# Mutational analysis of a minibinder against a cystatin domain-containing protein

The target was a cystatin domain-containing protein from Nicotiana attenuata.

Target sequence: MRIARSGTSITGSGMRARLGFDISVHPGASFMASIAQLRSYLKNPKEKQIYTELCNLVIGIFNSQNPKEYEFVEIVKVNASFAAGTWFYFTFQARDTDDAVKIFQALVWDGINGTRKVEFCRLKKFIK

Starting binder sequence: DEGFALEVEIPDDYEGDIEGVRVDADLGPEVTAERRPDGTRILVARQRVPEPSEEADAAVRIFRRIKDVILAQ

Co-folded model of the target and the binder:
């Protein structure tokens, strides 16, 4: 997949999943070959609903694979990179049955062919 | 115009018919099915250059629209 501007094609080298959650870079000059932060959902309820539904899918899968259950609370941030679809790098809050809020990181593929894959979902270390 | 163009490669294993795909410009960026010189099938969205802070959000909207078009086939 390539994203091009002004007649220039930028060929992506692939996903950088490990580093994509910590990027808070403004999606300035060269976002097309890298991971960029999404912001429009902060003011667009339809987009927020779409991302929230993906986070609910993710936490549901996490709960099915782990002894402790969590309920989604809120999106912290969303980053994305692009191929024949979108890799979403979600950072979100979810609450456990003991009412403790934890931060999760999830990498989700949303393909243009309708395929969807949760690559992983993991707890981020809670910082006091 | 020499504006912002997003190219999305269609996987070789995709079996749907996407040739002739068009998106109404009033509902979003124009999307057309094209081929690169090497024969690779692509969907191309062309639009005015968005503000740098909006480029990623614009790309997500284009991929979502492309997905909607493909799934409607």
């Amino acid at each position: 997949m390539r994203i091009a501007r002004s007649g220039t094609s930028i060929t992506g080298s692939g996903m950088r999943a490990r580093l994509g959650f910590d990027i808070s870079v403004h999606p300035g000059a060269s976002f097309m070959a890298s991971i960029a932060q999404l912001r429009s959902y902060l003011k667009n309820p339809k987009e927020k609903q779409i991302y929230t539904e993906l986070c609910n899918l993710v936490i549901g899968i996490f709960n099915s694979q782990n002894p402790k259950e969590y309920e989604f609370v809120e999106i912290v941030k969303v980053n994305a990179s692009f191929a024949a679809g979108t890799w979403f790098y979600f950072t979100f809050q979810a609450r456990d049955t003991d009412d403790a809020v934890k931060i999760f990181q999830a990498l989700v593929w949303d393909g243009i062919n309708g395929t969807r894959k949760v690559e992983f979902c993991r707890l981020k270390k809670f910082i006091k | 115009d020499e504006g912002f163009a997003l190219e999305v490669e269609i996987p070789d294993d995709y079996e749907g018919d996407i040739e002739g795909v068009r998106v109404d410009a009033d509902l979003g960026p124009e999307v057309t099915a094209e081929r690169r010189p090497d024969g690779t099938r692509i969907l191309v969205a062309r639009q005015r250059v968005p503000e740098p802070s909006e480029e990623a959000d614009a790309a997500v909207r284009i991929f979502r629209r492309i997905k909607d078009v493909i799934l409607a086939q």

All structures and binding effects described here were computed rather than measured.

## R64->L

The R64->L mutant was predicted to engage the target less strongly than the starting design, which remained the current lead. In the binder's second helix, R64 had formed a salt bridge with target E47 and rested against I50. Leucine could not be placed reliably, so a need for a long, polar side chain here was only an inference.

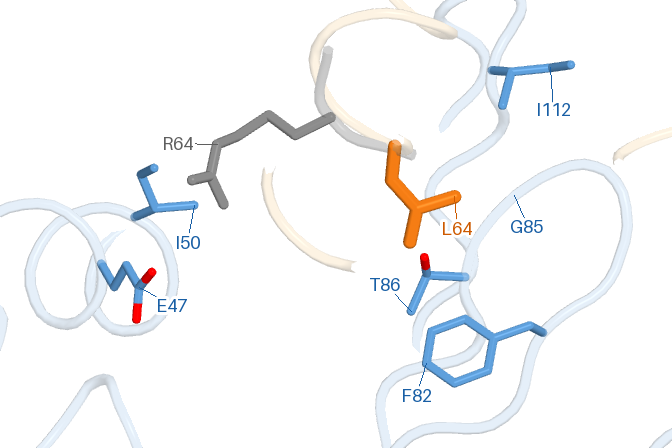
R64->L overlaid on the earlier pose near target E47 and I50, with the old side chain gray, the new one orange and target residues blue. The close-ups each come from a single predicted structure, whose polar contacts are dashed; the text counts only contacts that most of the models share.

## A56->V

The binder bearing A56->V was expected to stick less well than the current lead. A56, also in the second helix, had grazed target F31, A36, Q37, L38 and F82. No dependable complex emerged with valine, whose branched side chain may have crowded these neighbors.

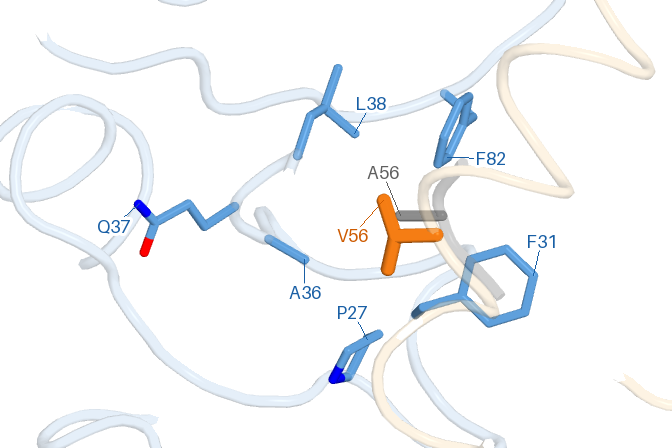
A56->V among target F31, A36, L38 and F82.

## A56->I and I70->T

Under A56->I and I70->T, predicted binding was impaired. The mutant's placement was uncertain. Isoleucine may have crowded the site around target L38, while threonine may have weakened the hydrophobic contact between binder I70 and target I112, but the effects could not be separated.

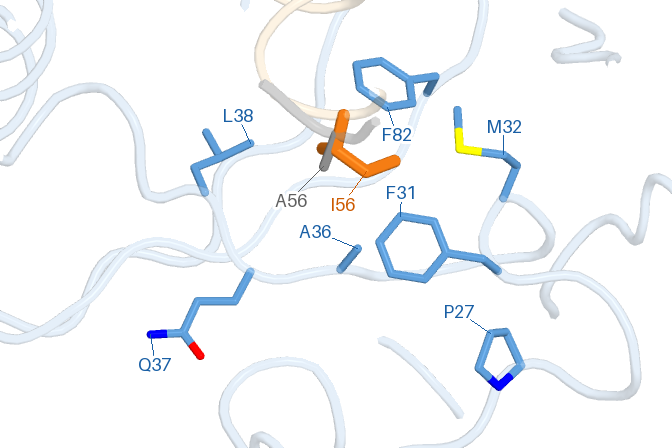
A56->I beside target F31, A36, L38 and F82.

## S53->D and V60->Q

Engineered into the current lead, S53->D and V60->Q tightened modelled binding, and both were kept. Binder position 53 only brushed target R39 before and after. In the second helix, Q60 retained valine's contacts with target L38, F82 and F88, reached Y51 and hydrogen-bonded to T86. Glutamine plausibly suited a hydrophobic patch with a polar rim, although its contribution was not isolated.

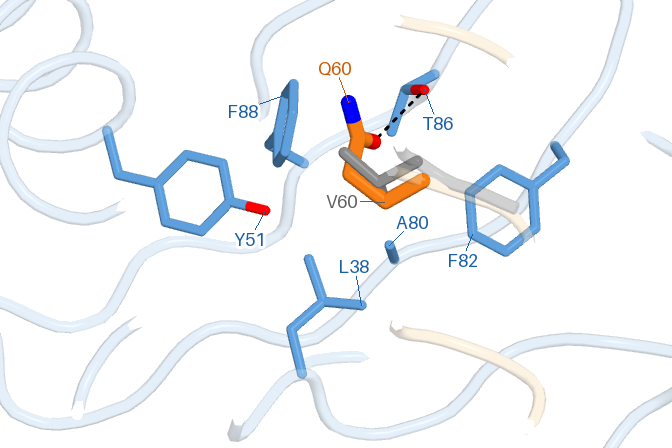
V60->Q with target L38, Y51, F82, T86 and F88.

## A56->L and K67->R

The A56->L and K67->R mutant was flagged in prediction as probably far looser than the current lead. Binder K67 had formed a salt bridge with target D110 and leaned on I112. Because arginine conserved the charge, extra bulk at position 56 seemed the likelier cause, but no reliable structure supported that reading.

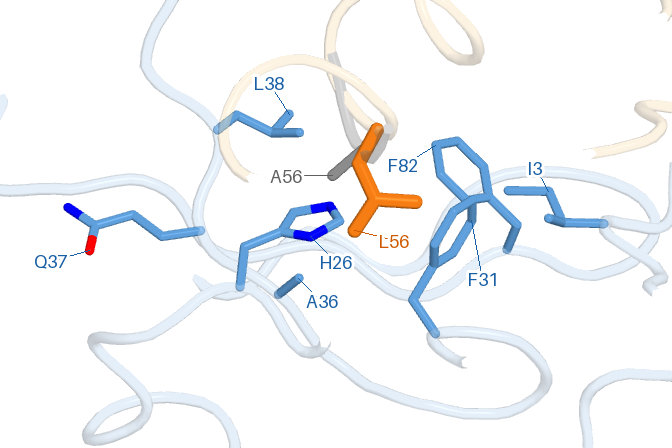
A56->L near target F31, A36, L38 and F82.

## D57->E

Judged against the current lead, the D57->E mutant's predicted hold was far looser. From the second helix, binder D57 had nestled against target L38, R39 and S40, hydrogen-bonding to the R39 and S40 backbone and the S40 side chain. Glutamate gave no trustworthy complex despite its identical charge, suggesting that these bonds depended on aspartate's shorter reach.

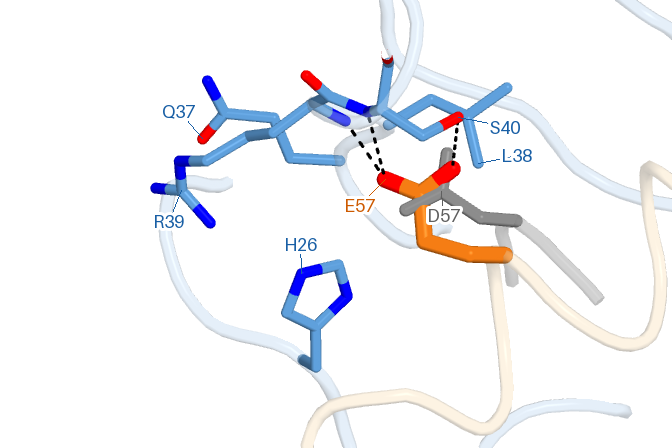
D57->E beside target L38, R39 and S40.

## D1->M and G3->A

The D1->M and G3->A mutant was computed to engage the target more strongly and became the current lead. Binder position 1 still had no stable contact, while A3 now just reached the target's M1. Elsewhere, binder F63 lost target F82 and A83, and R64 lost its salt bridge to E47, which was evidently dispensable. The contacts did not explain the gain.

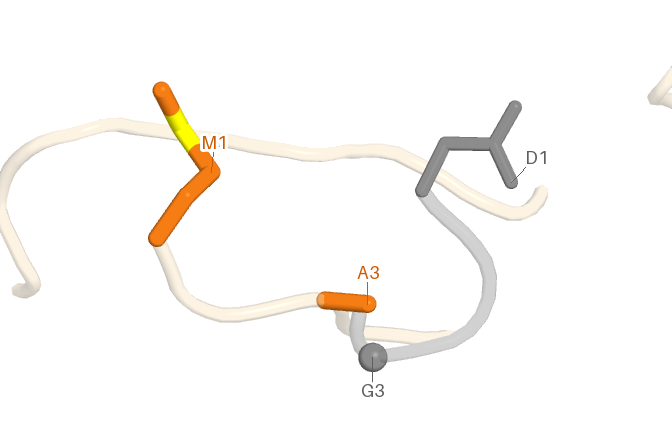
D1->M and G3->A, with the old binder overlaid on the new pose and no target residue close enough to draw.

## E9->S and R36->Y

The binder bearing E9->S and R36->Y was expected to stick about as well as the current lead, and neither mutation was kept. In the first strand, S9 skimmed target I112, as glutamate had, and also M1. In the second, Y36 gained a hydrogen bond to target R2. The binder shifted position without net benefit.

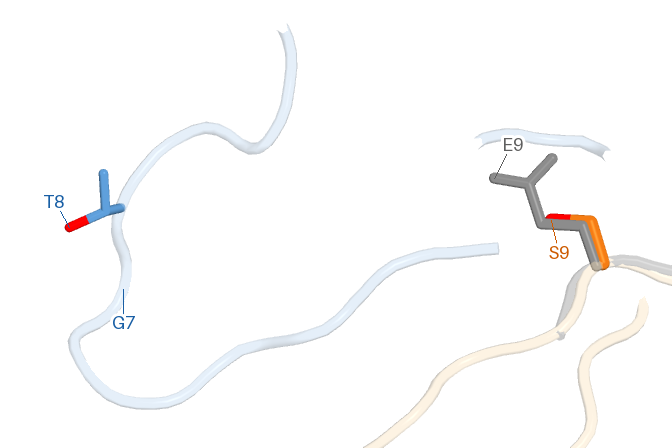
E9->S near target G7 and T8.

## D57->W and L71->H

With D57->W and L71->H, predicted binding was severely impaired. No bound arrangement was credible. Tryptophan probably could not reproduce aspartate's hydrogen bonds to target R39 and S40, though replacing binder L71, which had lain against target N113 and G114, may also have contributed.

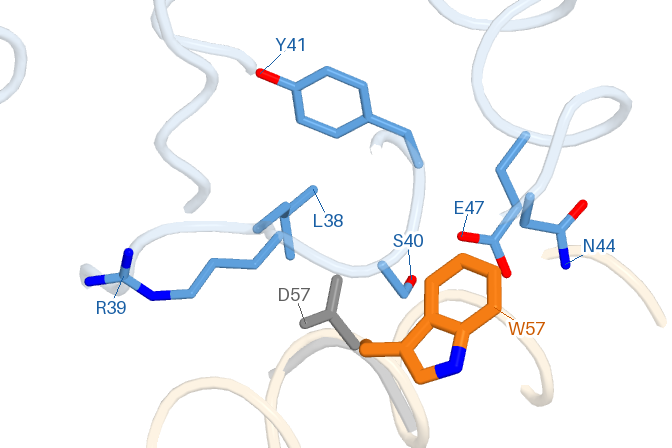
D57->W overlaid on the earlier pose beside target L38, R39, S40 and E47.

## A56->E

Introduced into the current lead, A56->E greatly loosened modelled binding. Alanine had sat lightly against target A36, Q37, L38 and F82, whereas the mutant could not be positioned with confidence. A longer, charged side chain was presumably costly in these close, largely nonpolar surroundings.

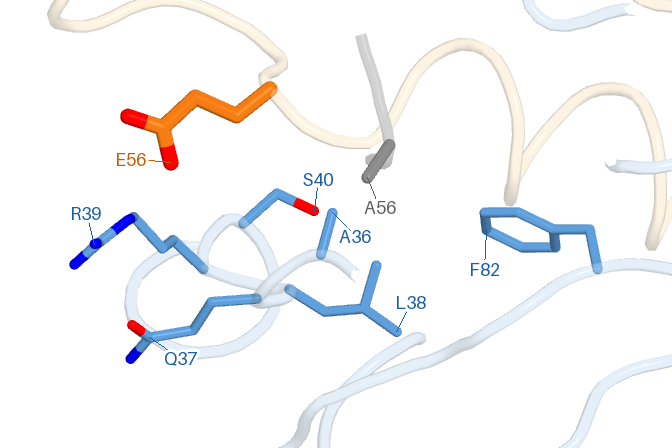
A56->E overlaid on the earlier pose near target A36, Q37, L38 and F82.

## F63->Q and K67->R

The F63->Q and K67->R mutant was probably indistinguishable from the current lead in predicted binding, and was not retained. In the second helix, F63 had covered target A84, G85 and I112. Q63 kept G85 and I112 and hydrogen-bonded to the A83, G85 and T86 backbone and the T86 side chain. Binder R67 preserved lysine's bonds to target D110 and G111 but approached the like-charged R116. The new hydrogen bonds may merely have repaid the cost of burying an amide.

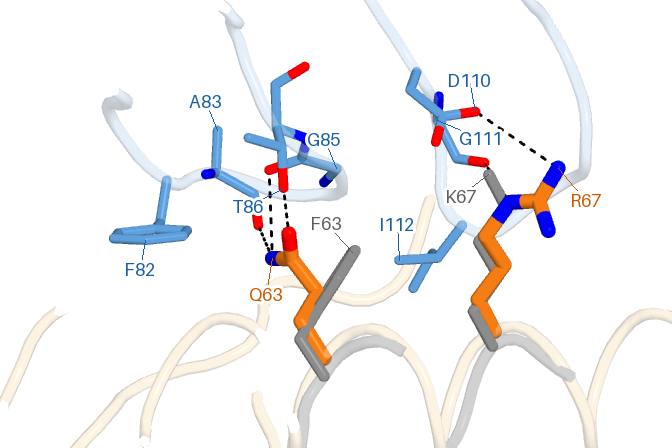
F63->Q and K67->R with target A83, G85, T86, D110 and I112.

## E2->H

Compared with the current lead, the E2->H mutant's computed hold was firmer, and it was carried forward. Neither residue contacted the target steadily, but the binder moved: its L6 and V8 met target M1, and its E7 formed a backbone hydrogen bond with target R2. The benefit therefore appeared indirect.

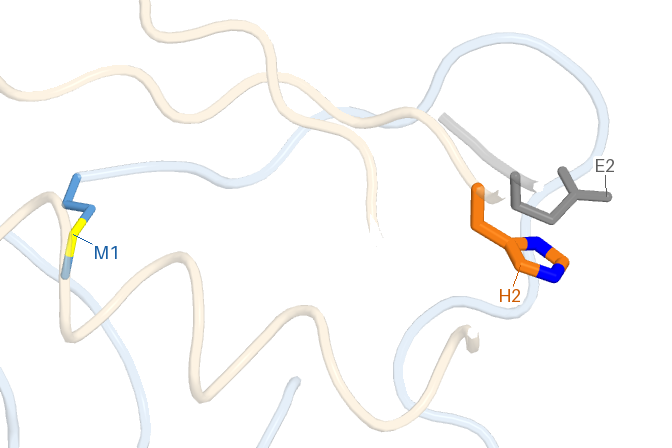
E2->H near target M1.

## F63->M

The F63->M mutant was predicted to engage the target more strongly and became the current lead. Phenylalanine had contacted target M1, G85 and I112, whereas methionine lay against F82 and G85. The binder shifted again: L6 moved from target M1 to F82, E7 released target R2, and E9 paired its backbone with that of target A83. A flexible side chain may have let the first strand settle against this loop.

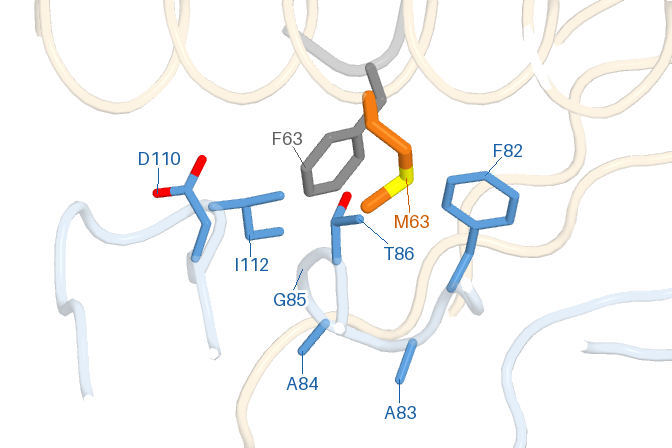
F63->M beside target F82, A83, G85 and I112.

## A56->L

The binder bearing A56->L alone was expected to stick far less well than the current lead. Leucine extended alanine's contact with target A36 to L38, A80 and F82. However, binder L6 exchanged target F82 for I3, and E9 lost its backbone bond to A83. Extra local packing apparently came at the expense of the strand's fit.

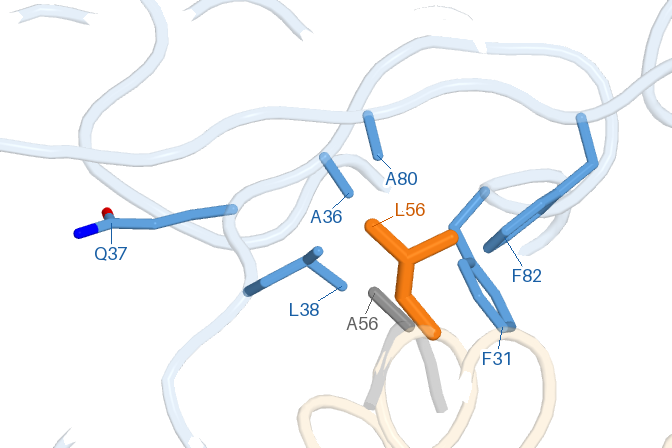
A56->L among target A36, L38, A80 and F82.

## E9->Y and M63->H

Under E9->Y and M63->H, modelled binding was impaired. Binder H63 retained methionine's contacts with target F82 and G85, and Y9 still touched A83 and A84. The backbone bond to A83 disappeared, however, as did the contact of binder L6 with F82. A disturbed strand was again a plausible cause, attributable to either mutation.

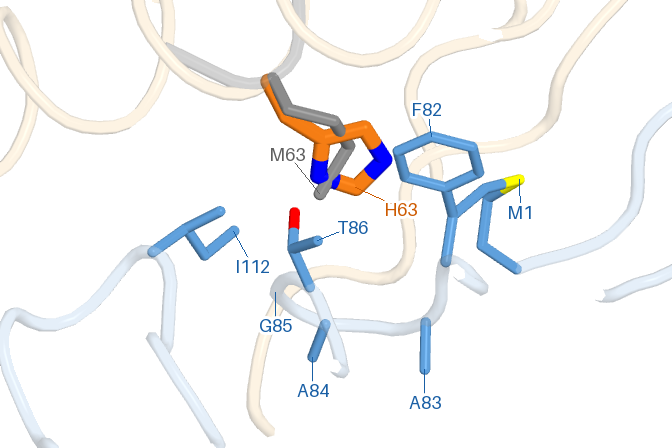
M63->H near target F82, A83, A84 and G85.

## E34->G and A56->P

Built into the current lead, E34->G and A56->P tightened predicted binding, and both were kept. Position 34, in the binder's second strand, made no lasting contact either way, and P56 touched target A36 as alanine had. Proline's compact ring may have steadied the early part of the helix without projecting outward, but the contacts offered no explanation and neither mutation was tested alone.

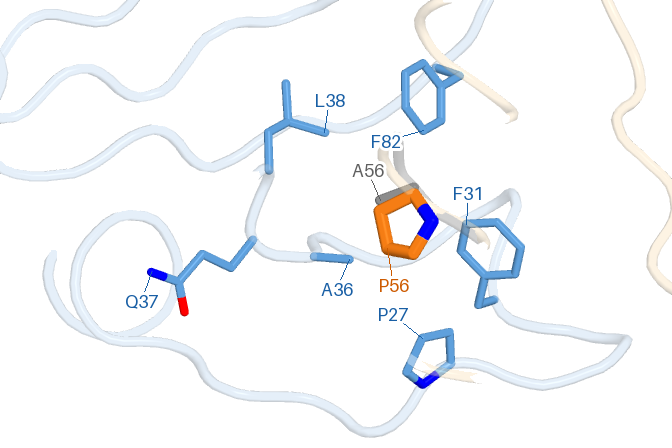
A56->P beside target F31, A36, L38 and F82.

## K67->R

K67->R alone was flagged as probably equal to the current lead in computed binding, so lysine stayed. Both residues paired with target D110, rested on I112 and lay near the positive R116, which binder R64 now also approached. This tolerance pointed to leucine as the liability in the earlier A56->L and K67->R mutant.

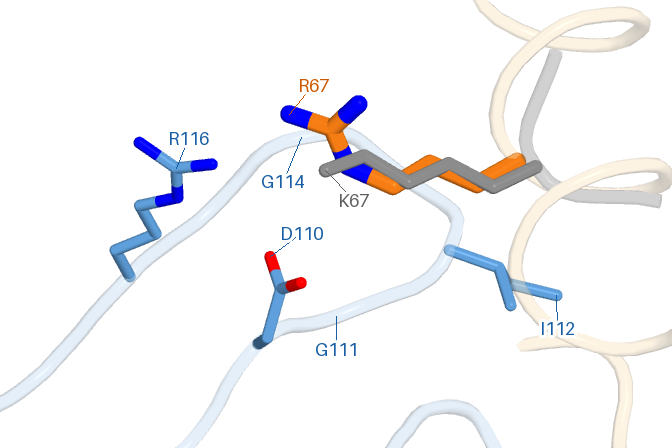
K67->R with target D110, I112 and R116.

## A5->V and V8->E

Judged against the current lead, the A5->V and V8->E mutant's predicted hold was far looser. In the first strand, A5 had grazed target M32 and V8 had pressed against I112. Placing a charge against isoleucine was a plausible penalty, but the mutant's placement was unresolved and A5->V could not be excluded.

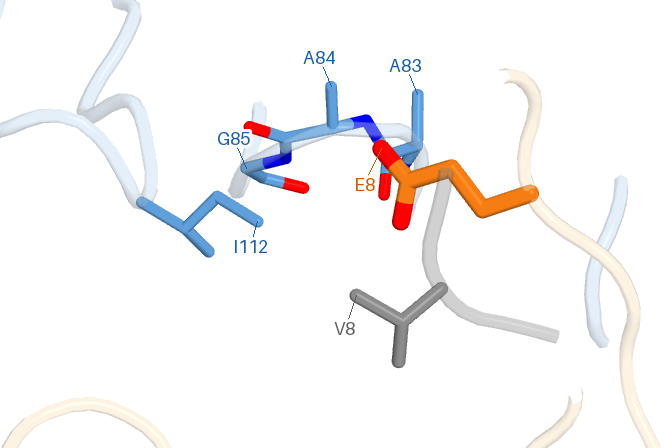
V8->E overlaid on the earlier pose near target A84, G85 and I112.

## G28->E and E55->A

The G28->E and E55->A mutant was modelled to engage the target less strongly than the current lead. Binder loop position 28 remained without steady contacts. The helix gained packing, through A55 and A59 on target F31 and M63 on I112, but binder E9 lost target A83 and P11 lost A84. Gains along the helix again seemed not to offset losses at this loop.

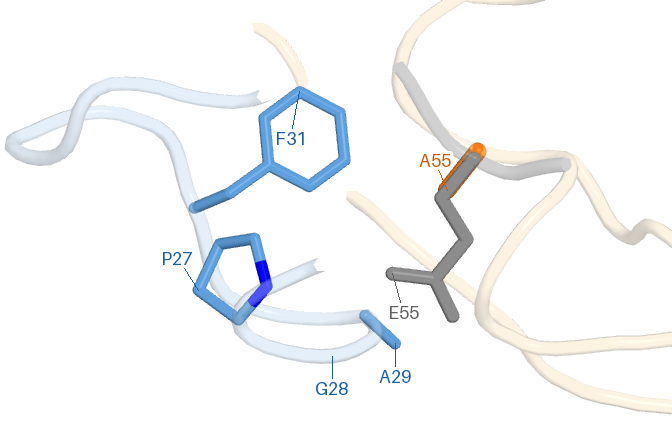
E55->A near target P27, A29 and F31.

## The final design

The best design combined D1->M, E2->H, G3->A, E34->G, S53->D, A56->P, V60->Q and F63->M. It was predicted to bind far better than the starting design, through a confidently modelled interface.

Final binder sequence: MHAFALEVEIPDDYEGDIEGVRVDADLGPEVTAGRRPDGTRILVARQRVPEPDEEPDAAQRIMRRIKDVILAQ

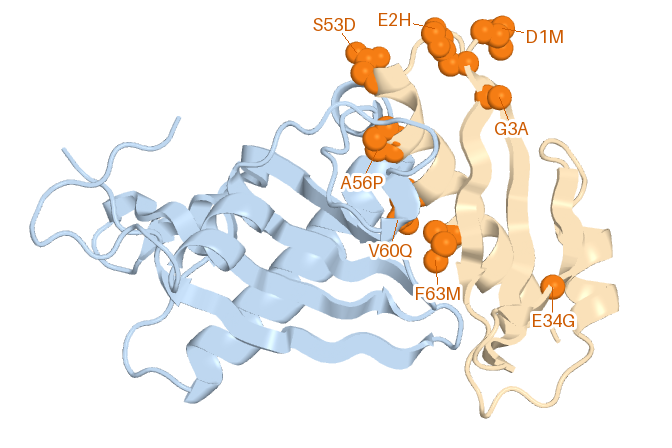
The final complex, with the target pale blue, the binder pale orange and side chains differing from the start shown as orange spheres.

## What the predictions favored

The predictions favored a binder whose second helix carried most of the interface. Position 57 called for aspartate against target R39 and S40, and position 56 for a compact alanine or proline beside target A36. Glutamine at 60 joined packing on target L38, F82 and F88 with a hydrogen bond to T86, while methionine at 63 suited F82 and G85. Either lysine or arginine at 67 complemented target D110. Binder R61 and R64 met target E47 and I50, and binder I70 and L71 covered the target loop from I112 to G114.

The first strand completed the favored interface, with hydrophobic L6 and V8 on target F82 and I112, and the E9 backbone bonded to target A83. The predictions argued against branched, bulky or charged residues at 56, longer ones at 57, leucine at 64 and, tentatively, a charge at 8. They also disfavored extra helix packing that drew the strand away from target A83.